Engineer: The target is the ribosomal N-acetyltransferase YdaF from the Terrabacteria group: MKQILTNFSKNFVEKRGIKWGIELKGTDGIIGTIGFQEWFHEHKRAELSYALFPNYWGKGYATEAVSKVISYGFKELDLTRIGAIVFIENKASNKLLTNLGFKKEGILRDYMYQNDVSFDTNLYSLLSVKP

The starting antibody Fv, numbered sequentially along each chain, is: VH: EVQLVESGGGLVQPGGSLRLSCAASGFTSDTSQMHWVRQAPGKGLEWVAYIIPSIGKIDYADSVKGRFTISADTSKNTAYLQMNSLRAEDTAVYYCSRSKVEEENGIQRFYWGQGTLVTVSS VL: DIQMTQSPSSLSASVGDRVTITCRASQAIDDYLAWYQQKPGKAPKLLIYAADYLDSGVPSRFSGSGSGTDFTLTISSLQPEDFATYYCQSYLGGLTFGQGTKVEIK

This is the structural model for those sequences.
């Protein structure tokens, strides 16, 4: 039972971001969010972010949503680079991005601050590449 | 349950063209990576190209850029390799390989077809 | 580009021997490493993926270890049907293969 994105809310180019709710086909209510942030229109790049509620993990829903948003970013938003920042310990997201062909470009030291602790993150990118 | 079947190989003259097909069954997602890998007689395995249809990502080995084109028809669960300007060094068994991801842990493994022989000879 | 260096290129061993094949990646590939067995005229057969996961139906005498750049395939007690060429493969990004290790049974 694969989910198809059914609900899009858009903040267009002037807002430096766009965000969607993720819903399962045939159910009411969102199961997570996904979108682009840090959208630099002139540089044709943006940063992917997403989150699902824990009950929906491990079922391919994030992969489906991320794949559709990537395709939209390259095709409709004319992006040439999609970036992502992931906590090193987030194995699920690191594998999801790698499985979709993102390249790990490095580690950003003390990039995120949570619960009085700084964390390193992986930096990923996916480039729009012509055949 | 998972099957990949290559077809379209054969004998062709240098400078000629062939189109290989890889028909798949037992896959339910178009987010997998589809690859072509070749093996020349007596040689090791050489990656050729991949496509991830769900996001439109394509890449090629330097040895085939500009001559080969990978594509997919997700409605038929089929990947293609259009090979143009063929050279003798393109002679090989061509395998398709397709990833499948275990959704609960994100671990990826690849399935392989039986291969199809391409011979480029005068 | 990730390059995979496999050693040895060939070896001879007796039935019952412990066999070890090593593979080194030119840069860290985490656990994105697979091992394959290939017999003449056949497609490669997956043995190990994610560095140490044994594929379904593969005998338990096969095992994988390592992470990052250094990886090992071990056959704990070599059997006659294990005569083959073995390849390591990185699947971080594109697919990159080692040169192969031919295992010959004495």
């Amino acid at each position: 039972m694969k989910q198809i994105l059914t609900n899009f809310s858009k903040n267009f180019v002037e807002k430096r971001g766009i965000k969607w709710g993720i819903e399962l086909k045939g159910t009411d209510g969102i199961i997570g969010t996904i979108g682009f942030q840090e959208w630099f229109h002139e540089h044709k790049r943006a940063e992917l972010s997403y989150a699902l509620f824990p009950n929906y993990w491990g079922k391919g829903y994030a992969t489906e949503a991320v794949s559709k948003v990537i395709s939209y970013g390259f095709k409709e938003l004319d992006l040439t680079r999609i970036g992502a920042i992931v906590f090193i310990e987030n194995k699920a997201s690191n594998k999801l991005l790698t499985n979709l062909g993102f390249k790990k470009e490095g580690i950003l030291r003390d990039y995120m601050y949570q619960n009085d602790v700084s964390f390193d993150t992986n930096l990923y990118s996916l480039l729009s590449v012509k055949p | 349950e998972v099957q990949l079947v290559e077809s379209g190989g054969g004998l062709v003259q240098p400078g000629g063209s062939l189109r290989l097909s890889c028909a798949a069954s037992g896959f339910t997602s178009d987010t997998s990576q589809m690859h072509w890998v070749r093996q020349a007689p007596g040689k090791g395995l050489e990656w050729v190209a991949y496509i991830i249809p769900s996001i439109g990502k394509i890449d090629y080995a330097d040895s085939v850029k500009g001559r080969f084109t990978i594509s997919a028809d997700t409605s038929k669960n089929t990947a293609y390799l259009q090979m143009n300007s063929l050279r003798a060094e393109d002679t090989a068994v061509y395998y398709c390989s397709r990833s499948k991801v275990e959704e609960e842990n994100g671990i990826q493994r690849f399935y392989w077809g039986q291969g199809t022989l391409v011979t480029v000879s005068s | 580009d990730i390059q995979m260096t496999q050693s040895p290129s060939s070896l001879s061993a007796s039935v019952g021997d412990r066999v070890t094949i090593t593979c080194r990646a030119s840069q860290a590939i985490d656990d994105y490493l697979a091992w394959y067995q290939q017999k003449p005229g056949k497609a490669p057969k997956l043995l190990i993926y994610a560095a140490d996961y044994l594929d379904s139906g593969v005998p338990s005498r096969f095992s994988g270890s390592g992470s990052g750049t250094d990886f090992t395939l071990t056959i704990s007690s070599l059997q006659p049907e294990d005569f083959a060429t073995y390849y390591c493969q990185s699947y971080l990004g594109g697919l990159t293969f080692g040169q192969g290790t031919k295992v010959e049974i004495k």

Where does it sit on the target?

Analyst: The site is mostly helical, with one stretch of the target around T63 to S71 and another from A92 to L100, flanked by the G58 to G60 loop and a strand carrying L126. These structures, like every effect I describe, come from prediction and have no experimental confirmation.

On the heavy-chain side, T31 rests on target T63, I52 on L100, I55 on S67, I70 and L100, and K57 on L126. Heavy-chain Q33, V101, G106 and Q108 gather around target N99, while E103 and E104 reach the target's loop. Light-chain D31 forms a salt bridge with target K95, and light-chain Y32 lies against T98.

Engineer: What does heavy-chain S54F do in CDR-H2?

Analyst: It is predicted to diminish binding sharply. The serine only grazes target S67 and S71, and with phenylalanine the antibody has no reliable placement on the target. I infer that there is too little room beside this helix for an aromatic ring. The starting design remains the reference, the best so far, on which each candidate is built and judged.

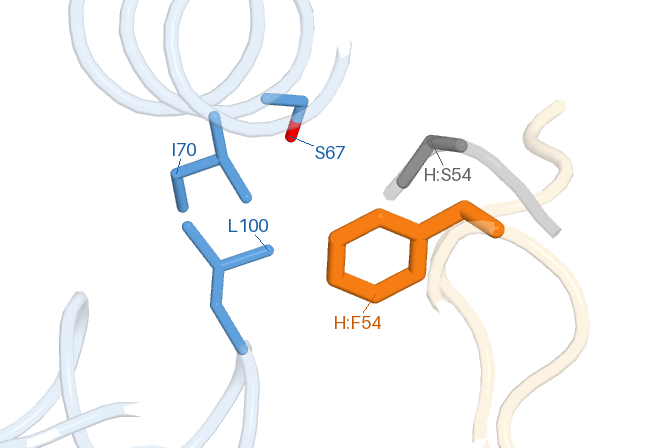
Heavy-chain S54F near target S67, I70 and L100, with the old side chain in gray, the new one in orange and target residues in blue. In every panel, a dashed line is a polar contact in that particular model; some don't hold up in repeat predictions, and the text doesn't count them.

Engineer: And heavy-chain E103G, in CDR-H3?

Analyst: That candidate badly underperforms in silico. The glutamate forms a salt bridge with target K2, lies against K59 and G60, and hydrogen-bonds to the G60 backbone. With glycine, no dependable complex emerges. Removing the side chain probably costs CDR-H3 a foothold and makes it floppier too, so E103 stays.

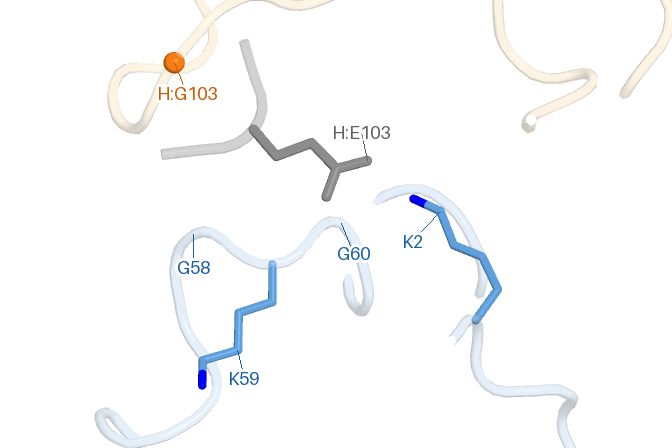
Heavy-chain E103G, overlaid on the earlier design's pose, with target K2, G58, K59 and G60.

Engineer: How does heavy-chain M34N fare?

Analyst: It is expected to be a stronger binder and becomes the reference. Neither residue at this CDR-H1 position makes lasting contact with the target, so contacts do not explain the gain. Position 34 usually points into the antibody's core, and an indirect effect on neighboring heavy-chain Q33 is conceivable, but that is a guess.

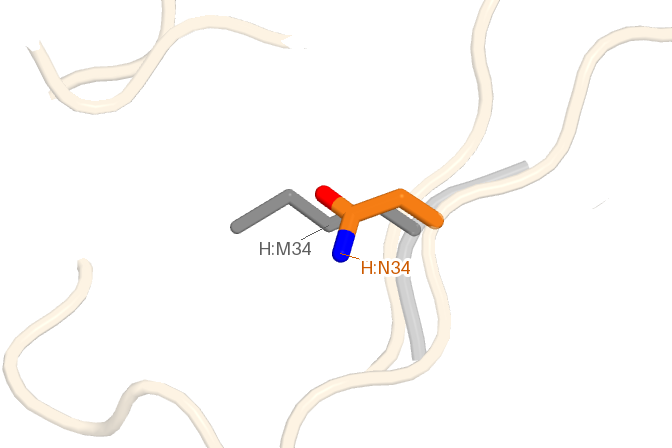
Heavy-chain M34N, with no target residue near enough to draw.

Engineer: What about light-chain Y32S in CDR-L1?

Analyst: Predicted binding is weaker, and the tyrosine stays. Its ring lies against target T98, whereas serine has no persistent contact. Elsewhere, light-chain L92 picks up T98 and heavy-chain Q108 gains a hydrogen bond to target N99, but heavy-chain I55 loses target L100. The rearrangement apparently cannot replace the broad surface of the ring.

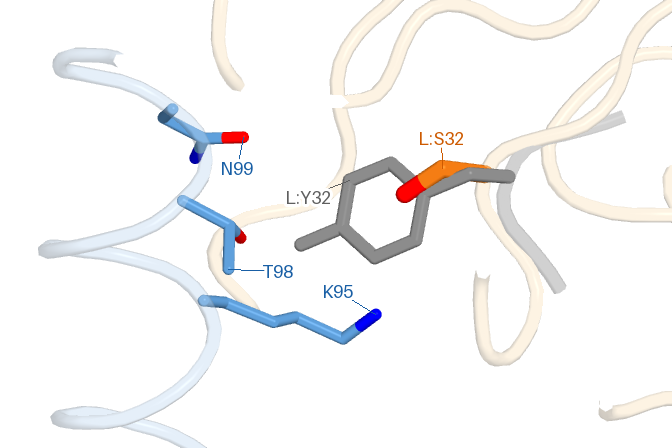
Light-chain Y32S beside target K95, T98 and N99.

Engineer: Does heavy-chain G56I change anything?

Analyst: Predicted binding is essentially unchanged. The glycine in CDR-H2 just brushes target V129, while isoleucine rests against target K75. A branched side chain fits here, but leaning on a flexible lysine at the rim probably buys little. The reference keeps its glycine.

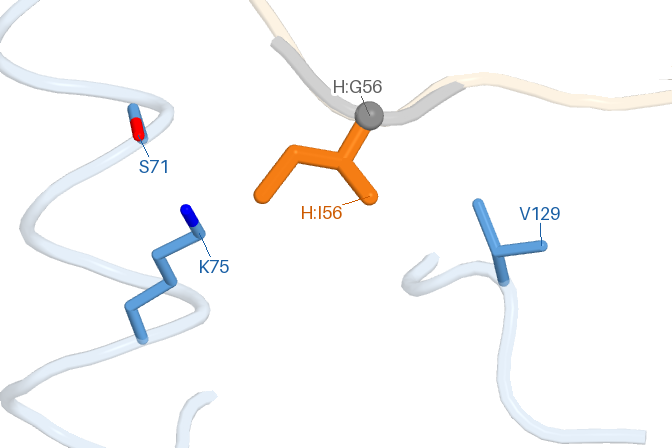
Heavy-chain G56I with target S71, K75 and V129.

Engineer: What happens with heavy-chain G106N in CDR-H3?

Analyst: This mutation is predicted to boost binding, and it is carried forward alongside M34N. Glycine offers only a backbone hydrogen bond to target N99. Asparagine keeps that bond, adds one to the backbone of target A92, and nestles against target K95 and L96. Heavy-chain I107 also comes to rest on K95. A short amide seems well suited to this spot, filling space along the helix while finding a partner for its polar end.

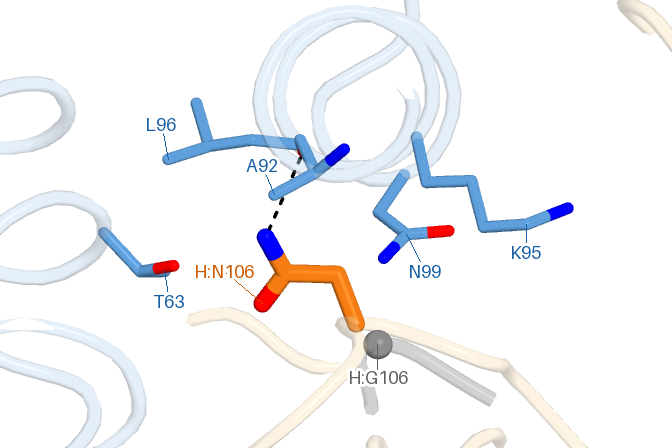
Heavy-chain G106N among target T63, A92, K95, L96 and N99.

Engineer: Back at light-chain position 32, how does Y32R compare?

Analyst: It is a poorer predicted binder, so it is dropped. In the current reference, tyrosine lies against target K95 and T98 and hydrogen-bonds to T98. Arginine also touches K95, and it hydrogen-bonds to the K95 backbone, T98 and N99. In addition, heavy-chain K57 bonds to the backbone of target L127, and light-chain L92 meets T98.

However, arginine puts a positive charge next to the positive K95, and repulsion may outweigh the added bonds. Taken with the serine result, this suggests the position suits a large, uncharged ring.

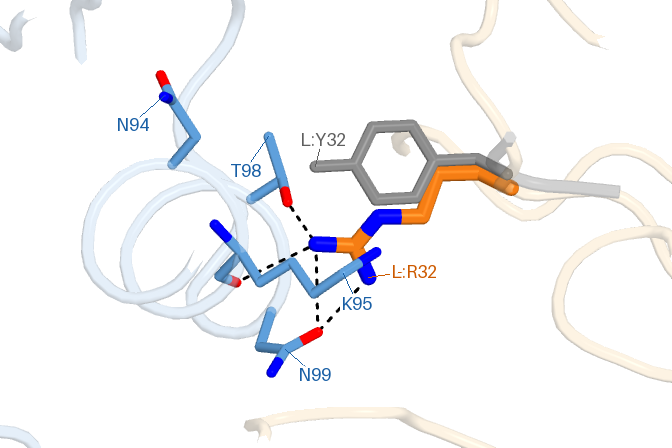
Light-chain Y32R facing target N94, K95, T98 and N99.

Engineer: And heavy-chain E103I?

Analyst: It underperforms the reference in silico. By now the glutamate rests on target K59 and G60, without a steady salt bridge to K2. Isoleucine retains only K59, although heavy-chain K57 gains a hydrogen bond to the target L127 backbone. Since glycine also fares poorly, I infer that this lysine-bearing patch prefers a long, acidic side chain. E103 is kept.

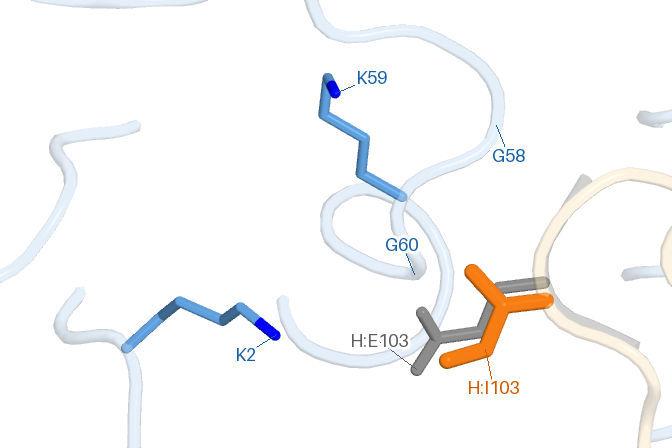
Heavy-chain E103I next to target K2, G58, K59 and G60.

Engineer: What is the outlook for heavy-chain V101Y, also in CDR-H3?

Analyst: The candidate is expected to be a weaker binder, and valine stays. Valine touches only target N99, while tyrosine spreads over K95, L96 and N99. Its neighbors shift, though. Heavy-chain N106 loses both its bond to target A92 and its contact with L96. Heavy-chain E103 trades target K59 for G58 and gains hydrogen bonds to the G60 and T63 backbones. The ring appears to compete for the space N106 occupies, so its extra contacts come at a neighbor's expense.

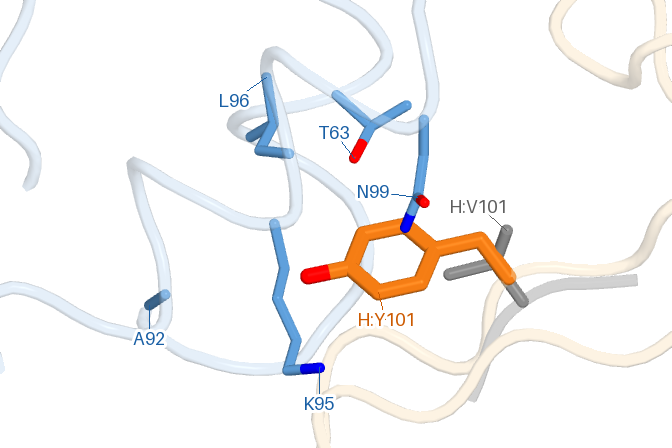
Heavy-chain V101Y with target T63, A92, K95, L96 and N99.

Engineer: How about heavy-chain S99G, at the base of CDR-H3?

Analyst: Predicted binding is stronger, and the mutation joins M34N and G106N in the reference. Neither serine nor glycine holds any regular contact with the target, which leaves the cause open. Glycine allows backbone angles that other residues resist, so it may help the loop settle.

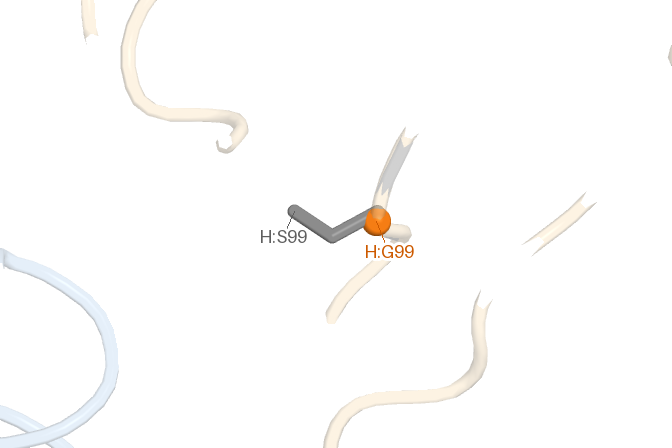
Heavy-chain S99G, with no target residue close enough to show.

Engineer: What does heavy-chain I107P give?

Analyst: A much poorer predicted binder, which is not kept. The isoleucine leans on target K95, and the proline version has no trustworthy bound arrangement. Proline restricts the backbone and removes its amide hydrogen, which plausibly distorts CDR-H3 right between heavy-chain N106 and Q108, both of which bond to the target.

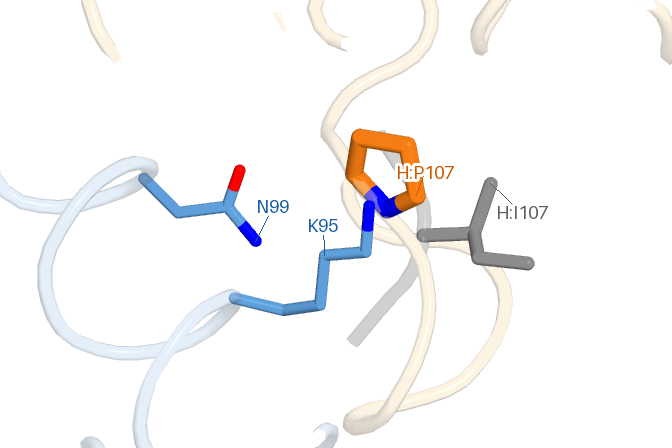
Heavy-chain I107P near target K95 and N99.

Engineer: And next door, heavy-chain Q108N?

Analyst: Predicted binding is far weaker, so glutamine stays. It rests against target N99 and hydrogen-bonds to it, whereas with asparagine the docking becomes uncertain. The amide is the same but the side chain is one carbon shorter, which suggests that reach matters here even when the chemistry is conserved.

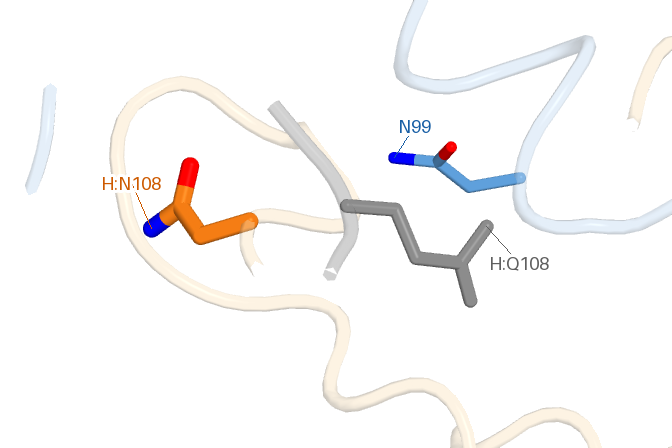
Heavy-chain Q108N, overlaid on the earlier design's pose, with target N99.

Engineer: What about light-chain G94E in CDR-L3?

Analyst: It performs about the same as the reference in silico and is not adopted. Neither residue engages the target in a sustained way, so the new negative charge presumably has nothing to attract or repel.

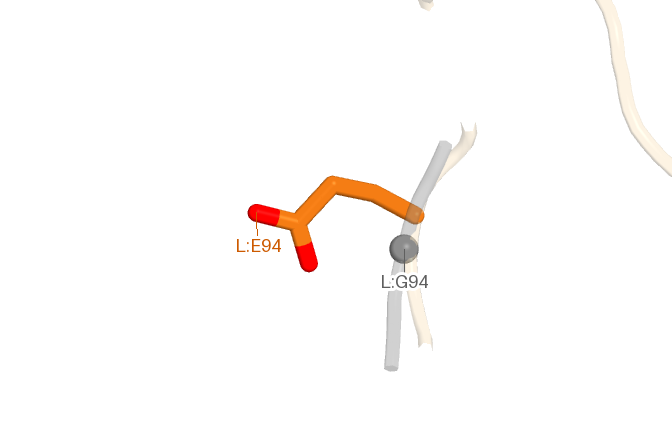
Light-chain G94E, with no target residue within drawing range.

Engineer: How does heavy-chain E104L turn out in CDR-H3?

Analyst: It is predicted to diminish binding severely, and the reference stands. The glutamate now only skims target G58, yet leucine leaves the complex without a credible arrangement. So slight a contact does not explain the loss. Perhaps this part of the loop needs a polar, water-facing residue to hold its shape.

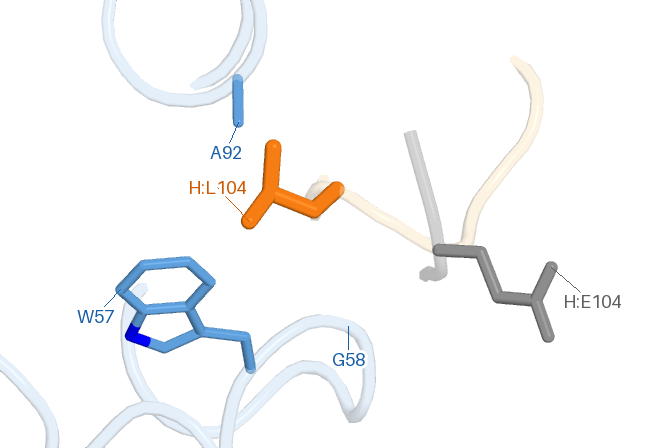
Heavy-chain E104L, overlaid on the earlier design's pose, with target W57, G58 and A92.

Engineer: Which design comes out best overall?

Analyst: The one carrying heavy-chain M34N, S99G and G106N, with the light chain unchanged. It is expected to be a much stronger binder than the start, and its interface is predicted with confidence.

Its sequence is: VH: EVQLVESGGGLVQPGGSLRLSCAASGFTSDTSQNHWVRQAPGKGLEWVAYIIPSIGKIDYADSVKGRFTISADTSKNTAYLQMNSLRAEDTAVYYCSRGKVEEENNIQRFYWGQGTLVTVSS VL: DIQMTQSPSSLSASVGDRVTITCRASQAIDDYLAWYQQKPGKAPKLLIYAADYLDSGVPSRFSGSGSGTDFTLTISSLQPEDFATYYCQSYLGGLTFGQGTKVEIK

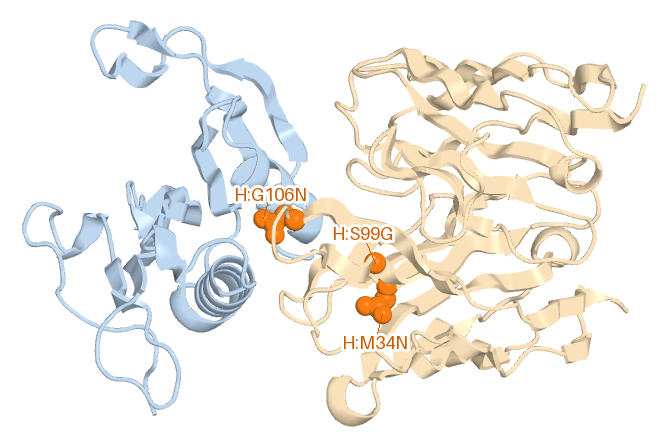
The whole final complex, with the target in pale blue, the binder in pale orange and side chains that differ from the start as orange spheres.

Engineer: So what does this target want from a binder?

Analyst: The predictions favor a close fit around the target helix bearing K95 and N99. From the heavy chain, that means a short amide at 106 to reach the target A92 backbone, the longer glutamine at 108 for N99, a compact valine at 101, and isoleucine at 107 against K95. From the light chain, they favor tyrosine at 32 over target K95 and T98. Heavy-chain 103 and 104 do best as glutamates by the target's loop, and away from the interface, heavy-chain N34 and G99 help for reasons that remain unclear.

Light-chain D31 pairs with target K95, heavy-chain Q33 bonds to the target N99 backbone, and heavy-chain I52 and I55 supply hydrophobic contact around target L100. These persist in the best design, as do the heavy-chain T31 and K57 contacts, though no candidate tests them directly.

The predictions disfavor aromatic bulk at heavy-chain 54 or 101, proline at 107, a shorter amide at 108, and glycine or hydrophobic replacements for those glutamates. At light-chain 32, they argue against a small side chain or a positive charge beside target K95. Added contacts appear to pay off when they suit the local charge and leave their neighbors in place.